Mutations in a minibinder against FlgB

The target was FlgB from Dermatophilaceae, a rod protein of the flagellar basal body.

Target sequence: MSFFIGDMTTRTLSEAMTGLSMRQRTISDNLSNIDTPGFLAGKVDFESVLKKAYTEGTDPRGIDIATARSLEPTRTNGSNVNLDEEAVAGQETLLTQQLVSQALTNKFRGLRTAISGSA

The site was largely helical, combining nonpolar side chains with charged and polar ones, and took in the target's N-terminal loop. The binder, a 94-residue minibinder, faced it mainly with helices 1 and 2 and the loop between them.

Starting binder sequence: SEEELAELQVALFISSVKKVLSPVLEVSAPDYPSADSEAAKELVALFYKASLDTFSENFPDAPDALENVEEALKDLAEGVVSEEELEELLEELD

Computed backbone of the complex, before any changes:
């Protein structure tokens, strides 16, 4: 297993944390604007960016993660923010952040052990 | 109701793991021969261990649910890494 910080695994996990942070902020913005006339929900899709980086062998940190606006039908106030959908996405994002954080911790713990022989 | 809540939490947990792993799982299929298979195996092993550790910390009193999570994680990993390879990678993480 690779122990270098700059390897593909570390870059992928690091970019996943960036994308998850963007997604959480976007979900919070959606919820804050649930009753804002004409507000279209923001969506962050960093997973397709990671897939592209893996298939092309490029650094995922160099690919721009964009926030798109939802094309779902709007309600009478012009907003398409869905409370239940945002709540589920929020829970999923938090759990995924825990998973990625734990994976990074395990990766770096292995690196420190190999270098120093102690945690 | 507590059992129903636990089952929902397990399902949400597995869904979240699949979403993070999906880029790796898709590129490990035969249609993507240029993918870095060693990095994919490492990522799967890291998420396997991270998922079990995270679930155990959040739900210490649900041993049956932990078994279900472990089985689901092995099923996800099967397409990328053999059981023997997974065991070897997990030992390196300790």

All structures and binding effects here were computed, and however plausible, none was measured. Each variant was built on and compared with the template, the best design up to that point.

The first variant combined L12F in helix 1 with D31M in the loop. Of the two designs, the variant was the better predicted binder, and it became the template. Leu12 had only grazed target Gln91 and Leu95, whereas the larger phenylalanine lay against both and against target Glu92. Position 31 made no lasting contact with either side chain, so the ring is the likelier cause, though it was not tested alone.

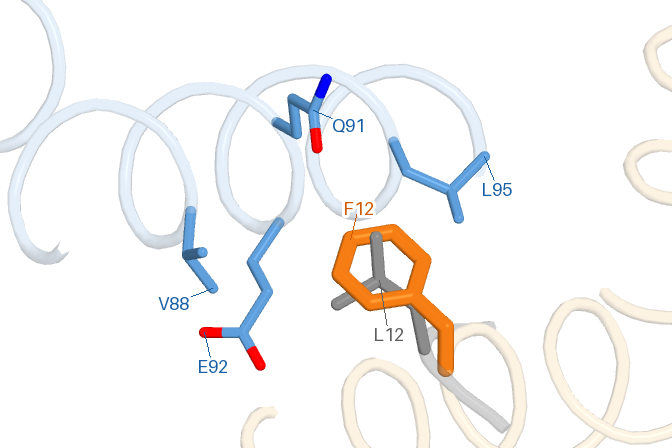
L12F near target Val88, Gln91, Glu92 and Leu95, with the old side chain gray, the new one orange and target residues blue. These views use one predicted model apiece and draw its polar contacts as dashes; the text goes by what most predictions agree on, which may be fewer bonds.

With A50G in helix 2 and L93G in helix 4, the binder was predicted to bind more loosely. Ala50 had rested against target Gln102 and Ala103, and Leu93 against target Met1, but the glycines made only glancing contacts. Glycine removes packing surface and tends to destabilize helices, and either effect may have mattered.

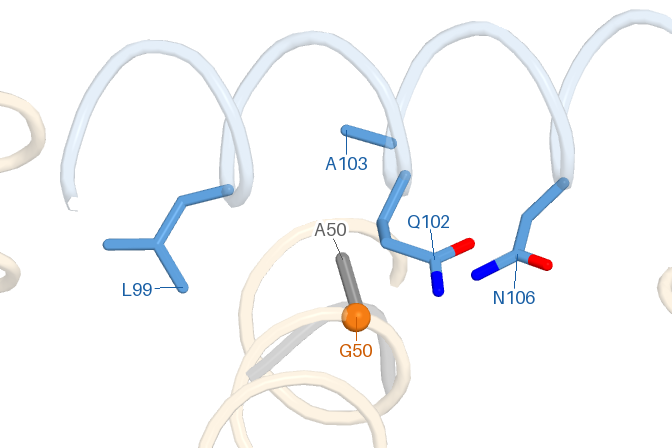
A50G near target Leu99, Gln102, Ala103 and Asn106.

If tested, the pairing of E26H in the loop and N58K in helix 2 should come out ahead of the template, and both were carried forward. Lys58 kept the asparagine's hydrogen bond to target Gln98, and its longer chain also reached target Leu95. His26 gave up the glutamate's salt bridge to target Lys51, which suggests that this bridge was dispensable. Nearby, binder Asp36 gained a backbone hydrogen bond to target Tyr54.

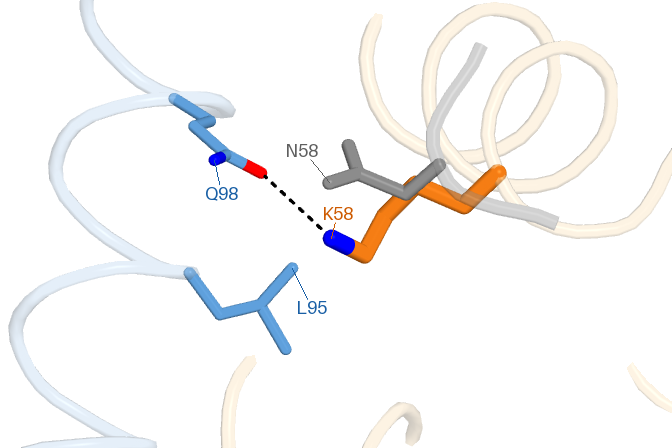
N58K near target Leu95 and Gln98.

Between the template and a variant with P30Q in the loop and E92R in helix 4, the predictions favored the template. Neither original residue held a steady contact, and the replacements only brushed target Lys51 and Gly110, respectively. Binder Pro23 and Val24 lost contact with target Leu50 and Tyr54, perhaps because the loop shifted without Pro30.

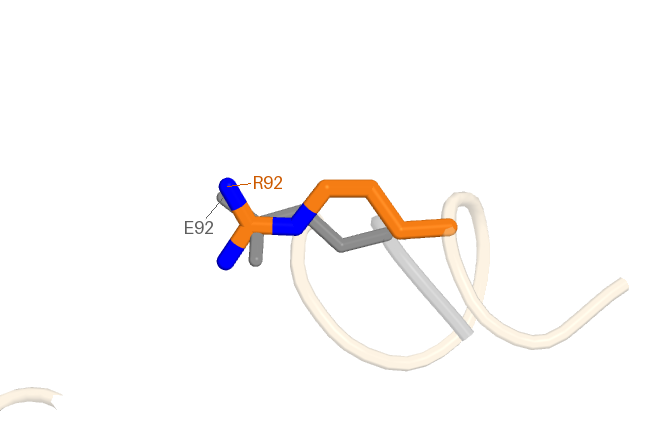
E92R, with no target residue close enough to be drawn.

Introducing S16N in helix 1 and P23N in the loop weakened predicted binding. Asn16 touched target Leu95 as the serine had, although binder Phe12 lost its contacts with target Glu92 and Leu95. Pro23 had nestled against target Glu47, Leu50 and Lys51, and the asparagine kept none of this. A rigid, nonpolar ring probably suits that spot better than a flexible amide.

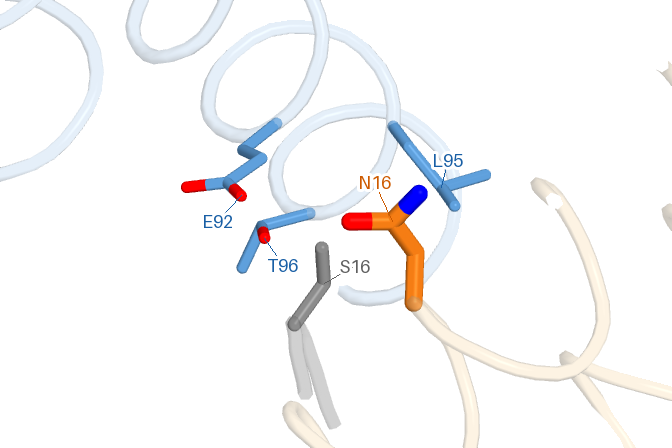
S16N near target Glu92, Leu95 and Thr96.

A variant carrying A40M and E42Q, both in helix 2, would be expected to fall far behind the template. Met40 touched target Tyr54, as the alanine had. Gln42 retained the hydrogen bond to target Thr9 but, being neutral, lost the salt bridge to target Lys107. That bridge may have been worth more than relief from the like charge of target Asp7.

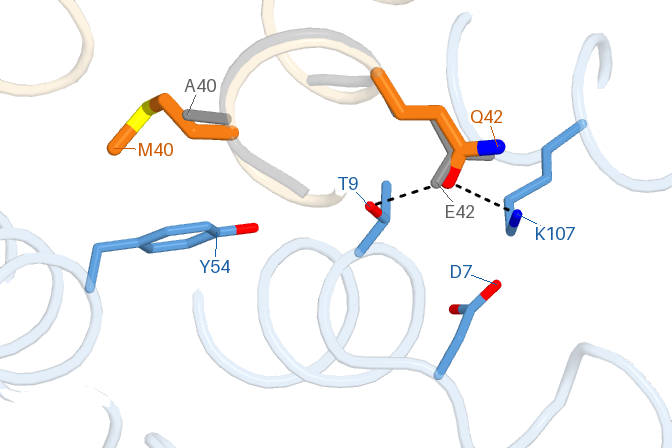
E42Q and A40M near target Asp7, Thr9, Tyr54 and Lys107.

Set against S16Q in helix 1 with A39P in helix 2, the template was the better predicted binder. Gln16 made weaker contact with target Leu95 than the small serine. Pro39 still met target Met8, but the backbone hydrogen bond from binder Asp36 to target Tyr54 disappeared, possibly because proline distorted the start of the helix.

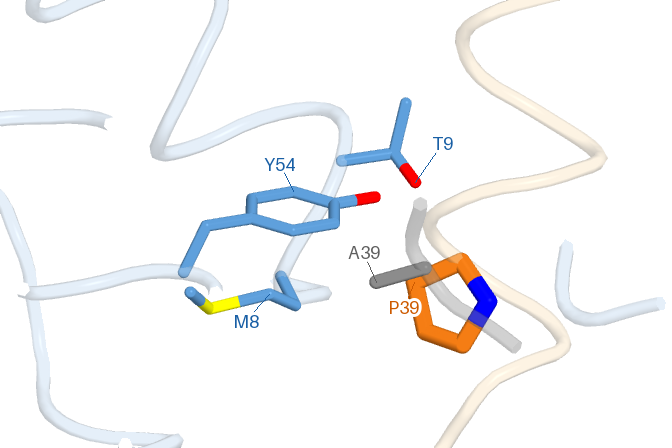
A39P near target Met8, Thr9 and Tyr54.

Once K19M in helix 1 and F47Q and T54L in helix 2 were introduced, modelled binding became much looser. Phe47 had sat against target Leu13, Leu99 and Val100, a nonpolar patch that the polar glutamine hardly reached. Met19 lost the lysine's salt bridge to target Glu92. Leu54 added contact with target Gln98 while keeping Leu99, but any benefit was apparently outweighed.

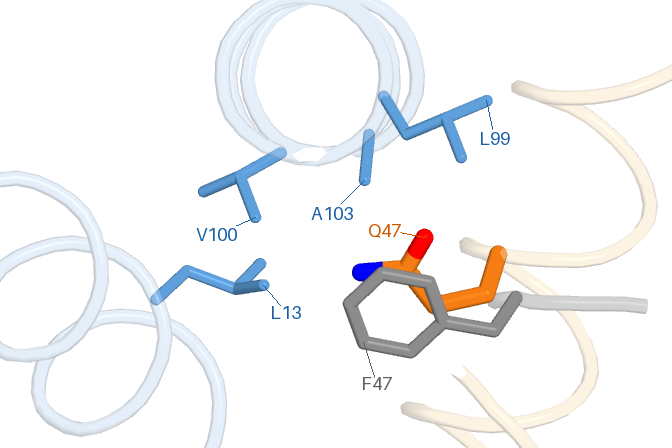
F47Q near target Leu13, Leu99, Val100 and Ala103.

In a test, K19R in helix 1 with K49F in helix 2 should trail the template. Arg19 preserved the salt bridge to target Glu92 but lost the lysine's contact with target Glu47. Phe49 touched target Ile115 in place of Asn106 and removed a like-charge pairing with target Arg109. These exchanges do not clearly explain the result, although the backbone bond from binder Asp36 was again missing.

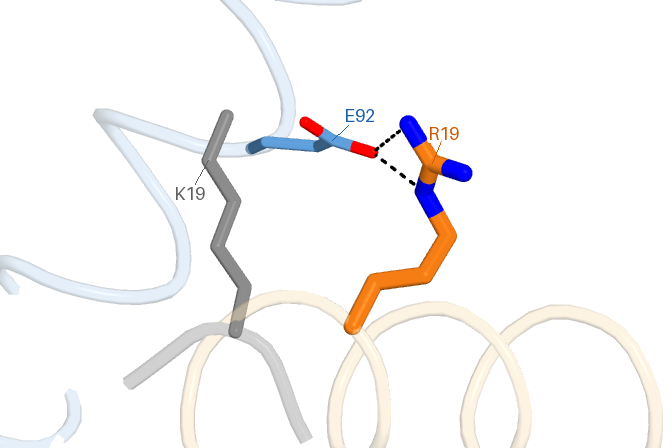
K19R near target Glu92, with the old binder laid onto the new pose.

Of the template and a variant with S22K in helix 1 and S34V in the loop, the template had the higher predicted affinity. Ser34 had lain against target Glu56 and formed a backbone hydrogen bond with target Gly57, while valine merely skimmed target Tyr54. Its branched side chain may have disfavored that loop shape. Lys22 lost the serine's faint contacts with target Glu47 and Lys51.

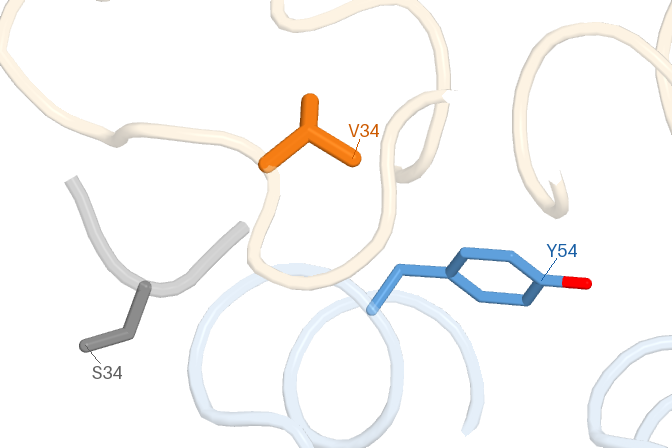
S34V near target Tyr54, with the old binder laid onto the new pose.

With S22Q in helix 1 and L43V in helix 2, predicted binding fell sharply. Leu43 had reached target Thr12, Leu13 and Tyr54, but the shorter valine met only target Thr9, probably leaving a nonpolar space underfilled. Gln22 found no steady partner.

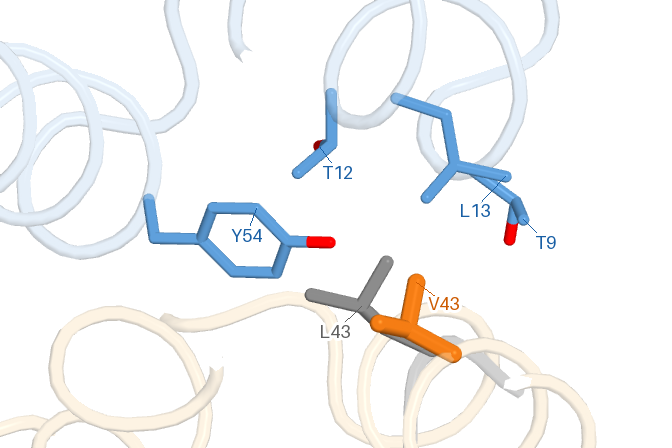
L43V near target Thr9, Thr12, Leu13 and Tyr54.

If tested, S15R in helix 1 together with D36E and A39S in helix 2 should come out far ahead, and this variant became the template. Arg15 formed a salt bridge with target Glu92, which the serine had scarcely reached. Glu36 exchanged the aspartate's backbone bond for packing against target Met8, Tyr54 and Gly57. Ser39 kept the alanine's contact with target Met8 and added hydrogen bonds to target Tyr54 and to the side chain and backbone of Thr9, as suits a small hydroxyl in a tight space. All the mutations gained contacts, so none can be credited alone.

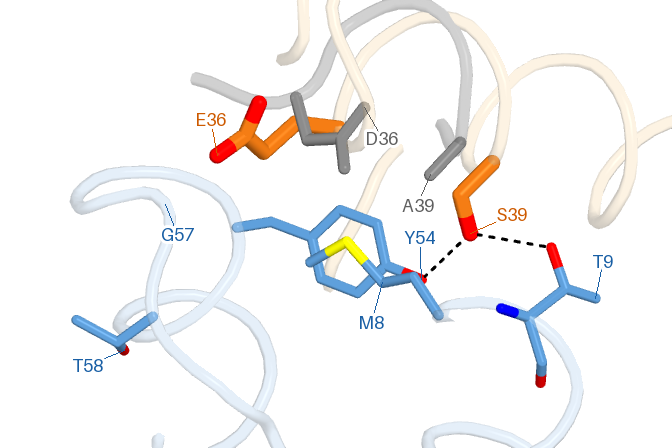
A39S and D36E near target Met8, Thr9, Tyr54, Gly57 and Thr58.

Compared with a variant bearing L43R in helix 2 and L89N in helix 4, the template was by far the better predicted binder. Leu43 had contacted target Thr9, Thr12 and Leu13, and Leu89 target Met1. The variant could not be placed reliably, so its contacts are unknown, but burying a charge beside target Leu13 would plausibly be costly.

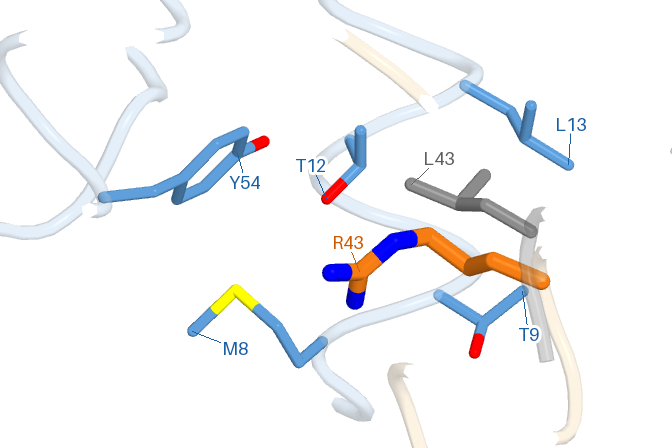
L43R near target Met8, Thr9, Thr12, Leu13 and Tyr54.

Introducing S22L in helix 1 and E42D in helix 2 made modelled binding much weaker. Leu22 had no lasting contact. Asp42 kept the negative charge but lost both the hydrogen bond to target Thr9 and the salt bridge to target Lys107, touching target Met1 instead. Taken with E42Q, this suggests that the position needs both the length and the charge of glutamate.

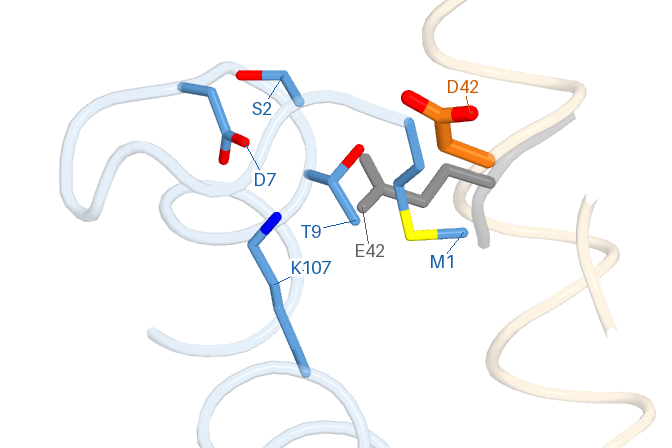
E42D near target Met1, Ser2, Asp7, Thr9 and Lys107.

L46I in helix 2 with D94G at the C-terminus would be expected to finish far behind the template. Ile46 kept the leucine's contacts with target Ala103 and Lys107 but lost Asn106, and binder Glu36 came away from target Met8 and Tyr54. Position 94 had no steady contact before or after. Branching nearer the backbone may have changed how helix 2 sat, though the contacts explain so large a drop only partly.

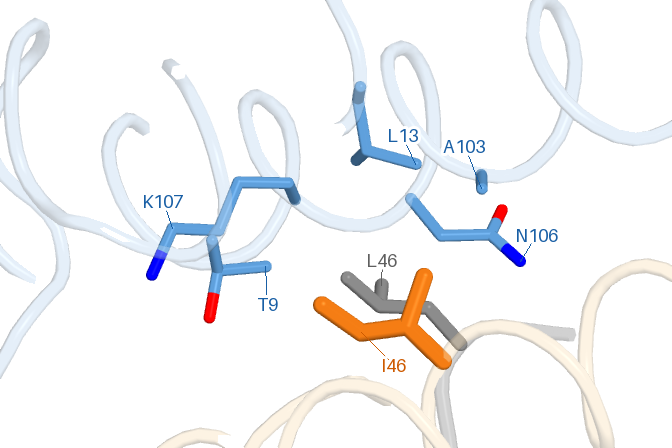
L46I near target Thr9, Leu13, Ala103, Asn106 and Lys107.

Between the template and a variant with P23K in the loop and L46K and F47L in helix 2, the predictions strongly favored the template. No dependable binding mode emerged. The lysines replaced nonpolar residues that had lain against target Lys51 and Lys107, respectively, inviting repulsion, while Leu47 offered less surface than phenylalanine to target Leu13, Leu99 and Val100. Any of these could have contributed.

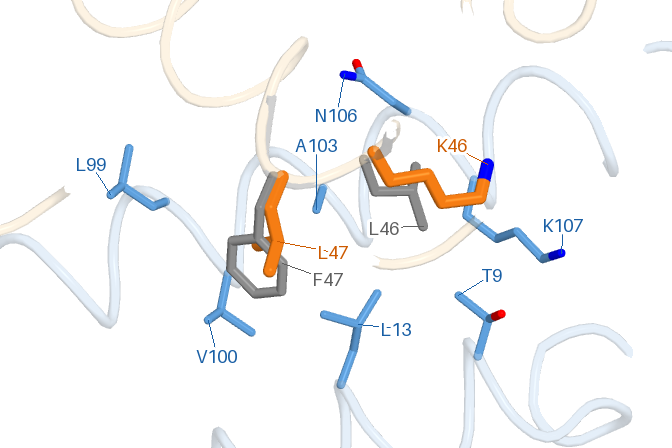
L46K and F47L near target Thr9, Leu13, Leu99, Val100, Ala103, Asn106 and Lys107.

With K19E in helix 1 and L46H in helix 2, the binder was predicted to bind far more loosely, and its placement was again uncertain. Lys19 had contacted target Glu47 and Glu92, both of which would tend to repel a glutamate. Histidine is flatter and more polar than leucine, and probably fitted poorly against target Ala103, Asn106 and Lys107.

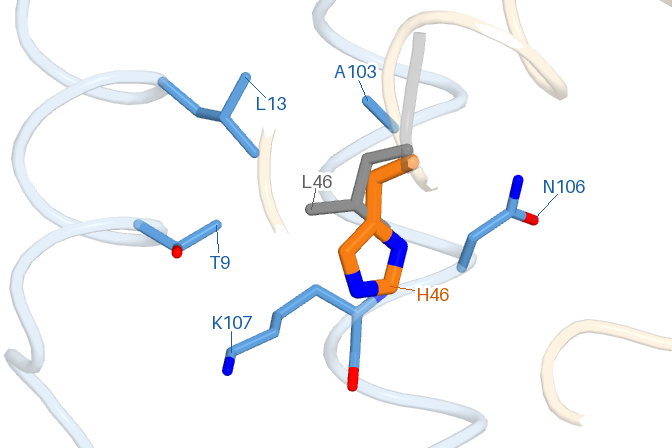
L46H near target Thr9, Leu13, Ala103, Asn106 and Lys107.

If tested, K19Y in helix 1 with E36M in helix 2 should come out behind the template. Met36 reproduced the glutamate's contacts with target Met8, Tyr54 and Gly57. Tyr19 only grazed target Glu47 and Glu92 and could not form the salt bridge, making it the likelier, though unproven, source of the loss.

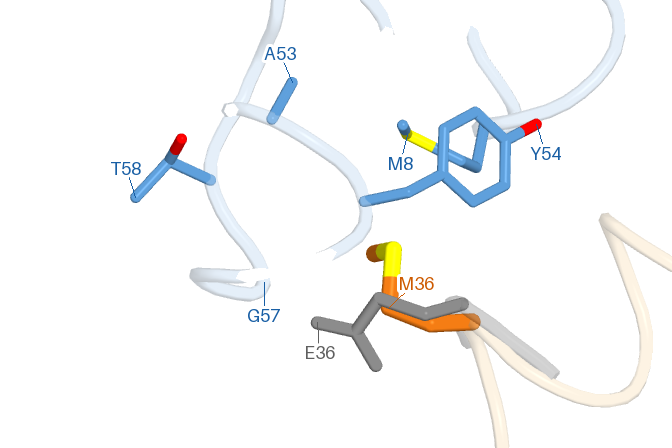
E36M near target Met8, Ala53, Tyr54, Gly57 and Thr58.

The best design overall carried L12F, S15R, E26H, D31M, D36E, A39S and N58K. It was predicted to bind far better than the starting design, with a confidently modelled interface.

Final binder sequence: SEEELAELQVAFFIRSVKKVLSPVLHVSAPMYPSAESESAKELVALFYKASLDTFSEKFPDAPDALENVEEALKDLAEGVVSEEELEELLEELD

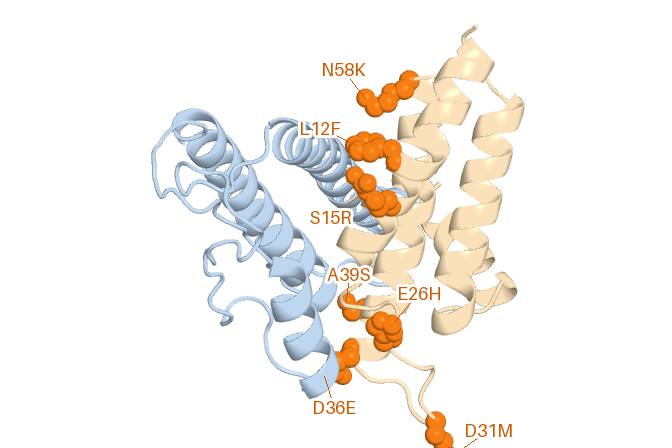
The final complex, with the target pale blue, the binder pale orange and side chains that differ from the start as orange spheres.

Although mutations were only tested in groups, the predictions favored a closely fitted nonpolar core on binder helix 2: Leu43 against target Thr9, Thr12 and Leu13, Leu46 against target Ala103, Asn106 and Lys107, and Phe47 against target Leu13, Leu99 and Val100. Beside this core, they favored a glutamate at 42 to span target Thr9 and Lys107, a small hydroxyl at 39 for target Thr9 and Tyr54, and a longer side chain such as glutamate at 36 to lie against target Met8 and Tyr54.

On helix 1, the preferred designs had an aromatic ring at 12 against target Leu95, and Arg15 and Lys19 paired with target Glu92, even though Lys19 lay near target Arg23. They also retained binder Pro23 against target Leu50 and Lys51, and had binder Lys58 bonded to target Gln98.

The predictions disfavored variants with smaller, polar, charged or differently branched residues in the core, a shorter or neutral residue at 42, or any tested replacement for Lys19. Variants with larger side chains at 16 or 22, glycine at 50, proline at 39, or substitutions for Pro23, Pro30 or Ser34 also fared worse in the modelling.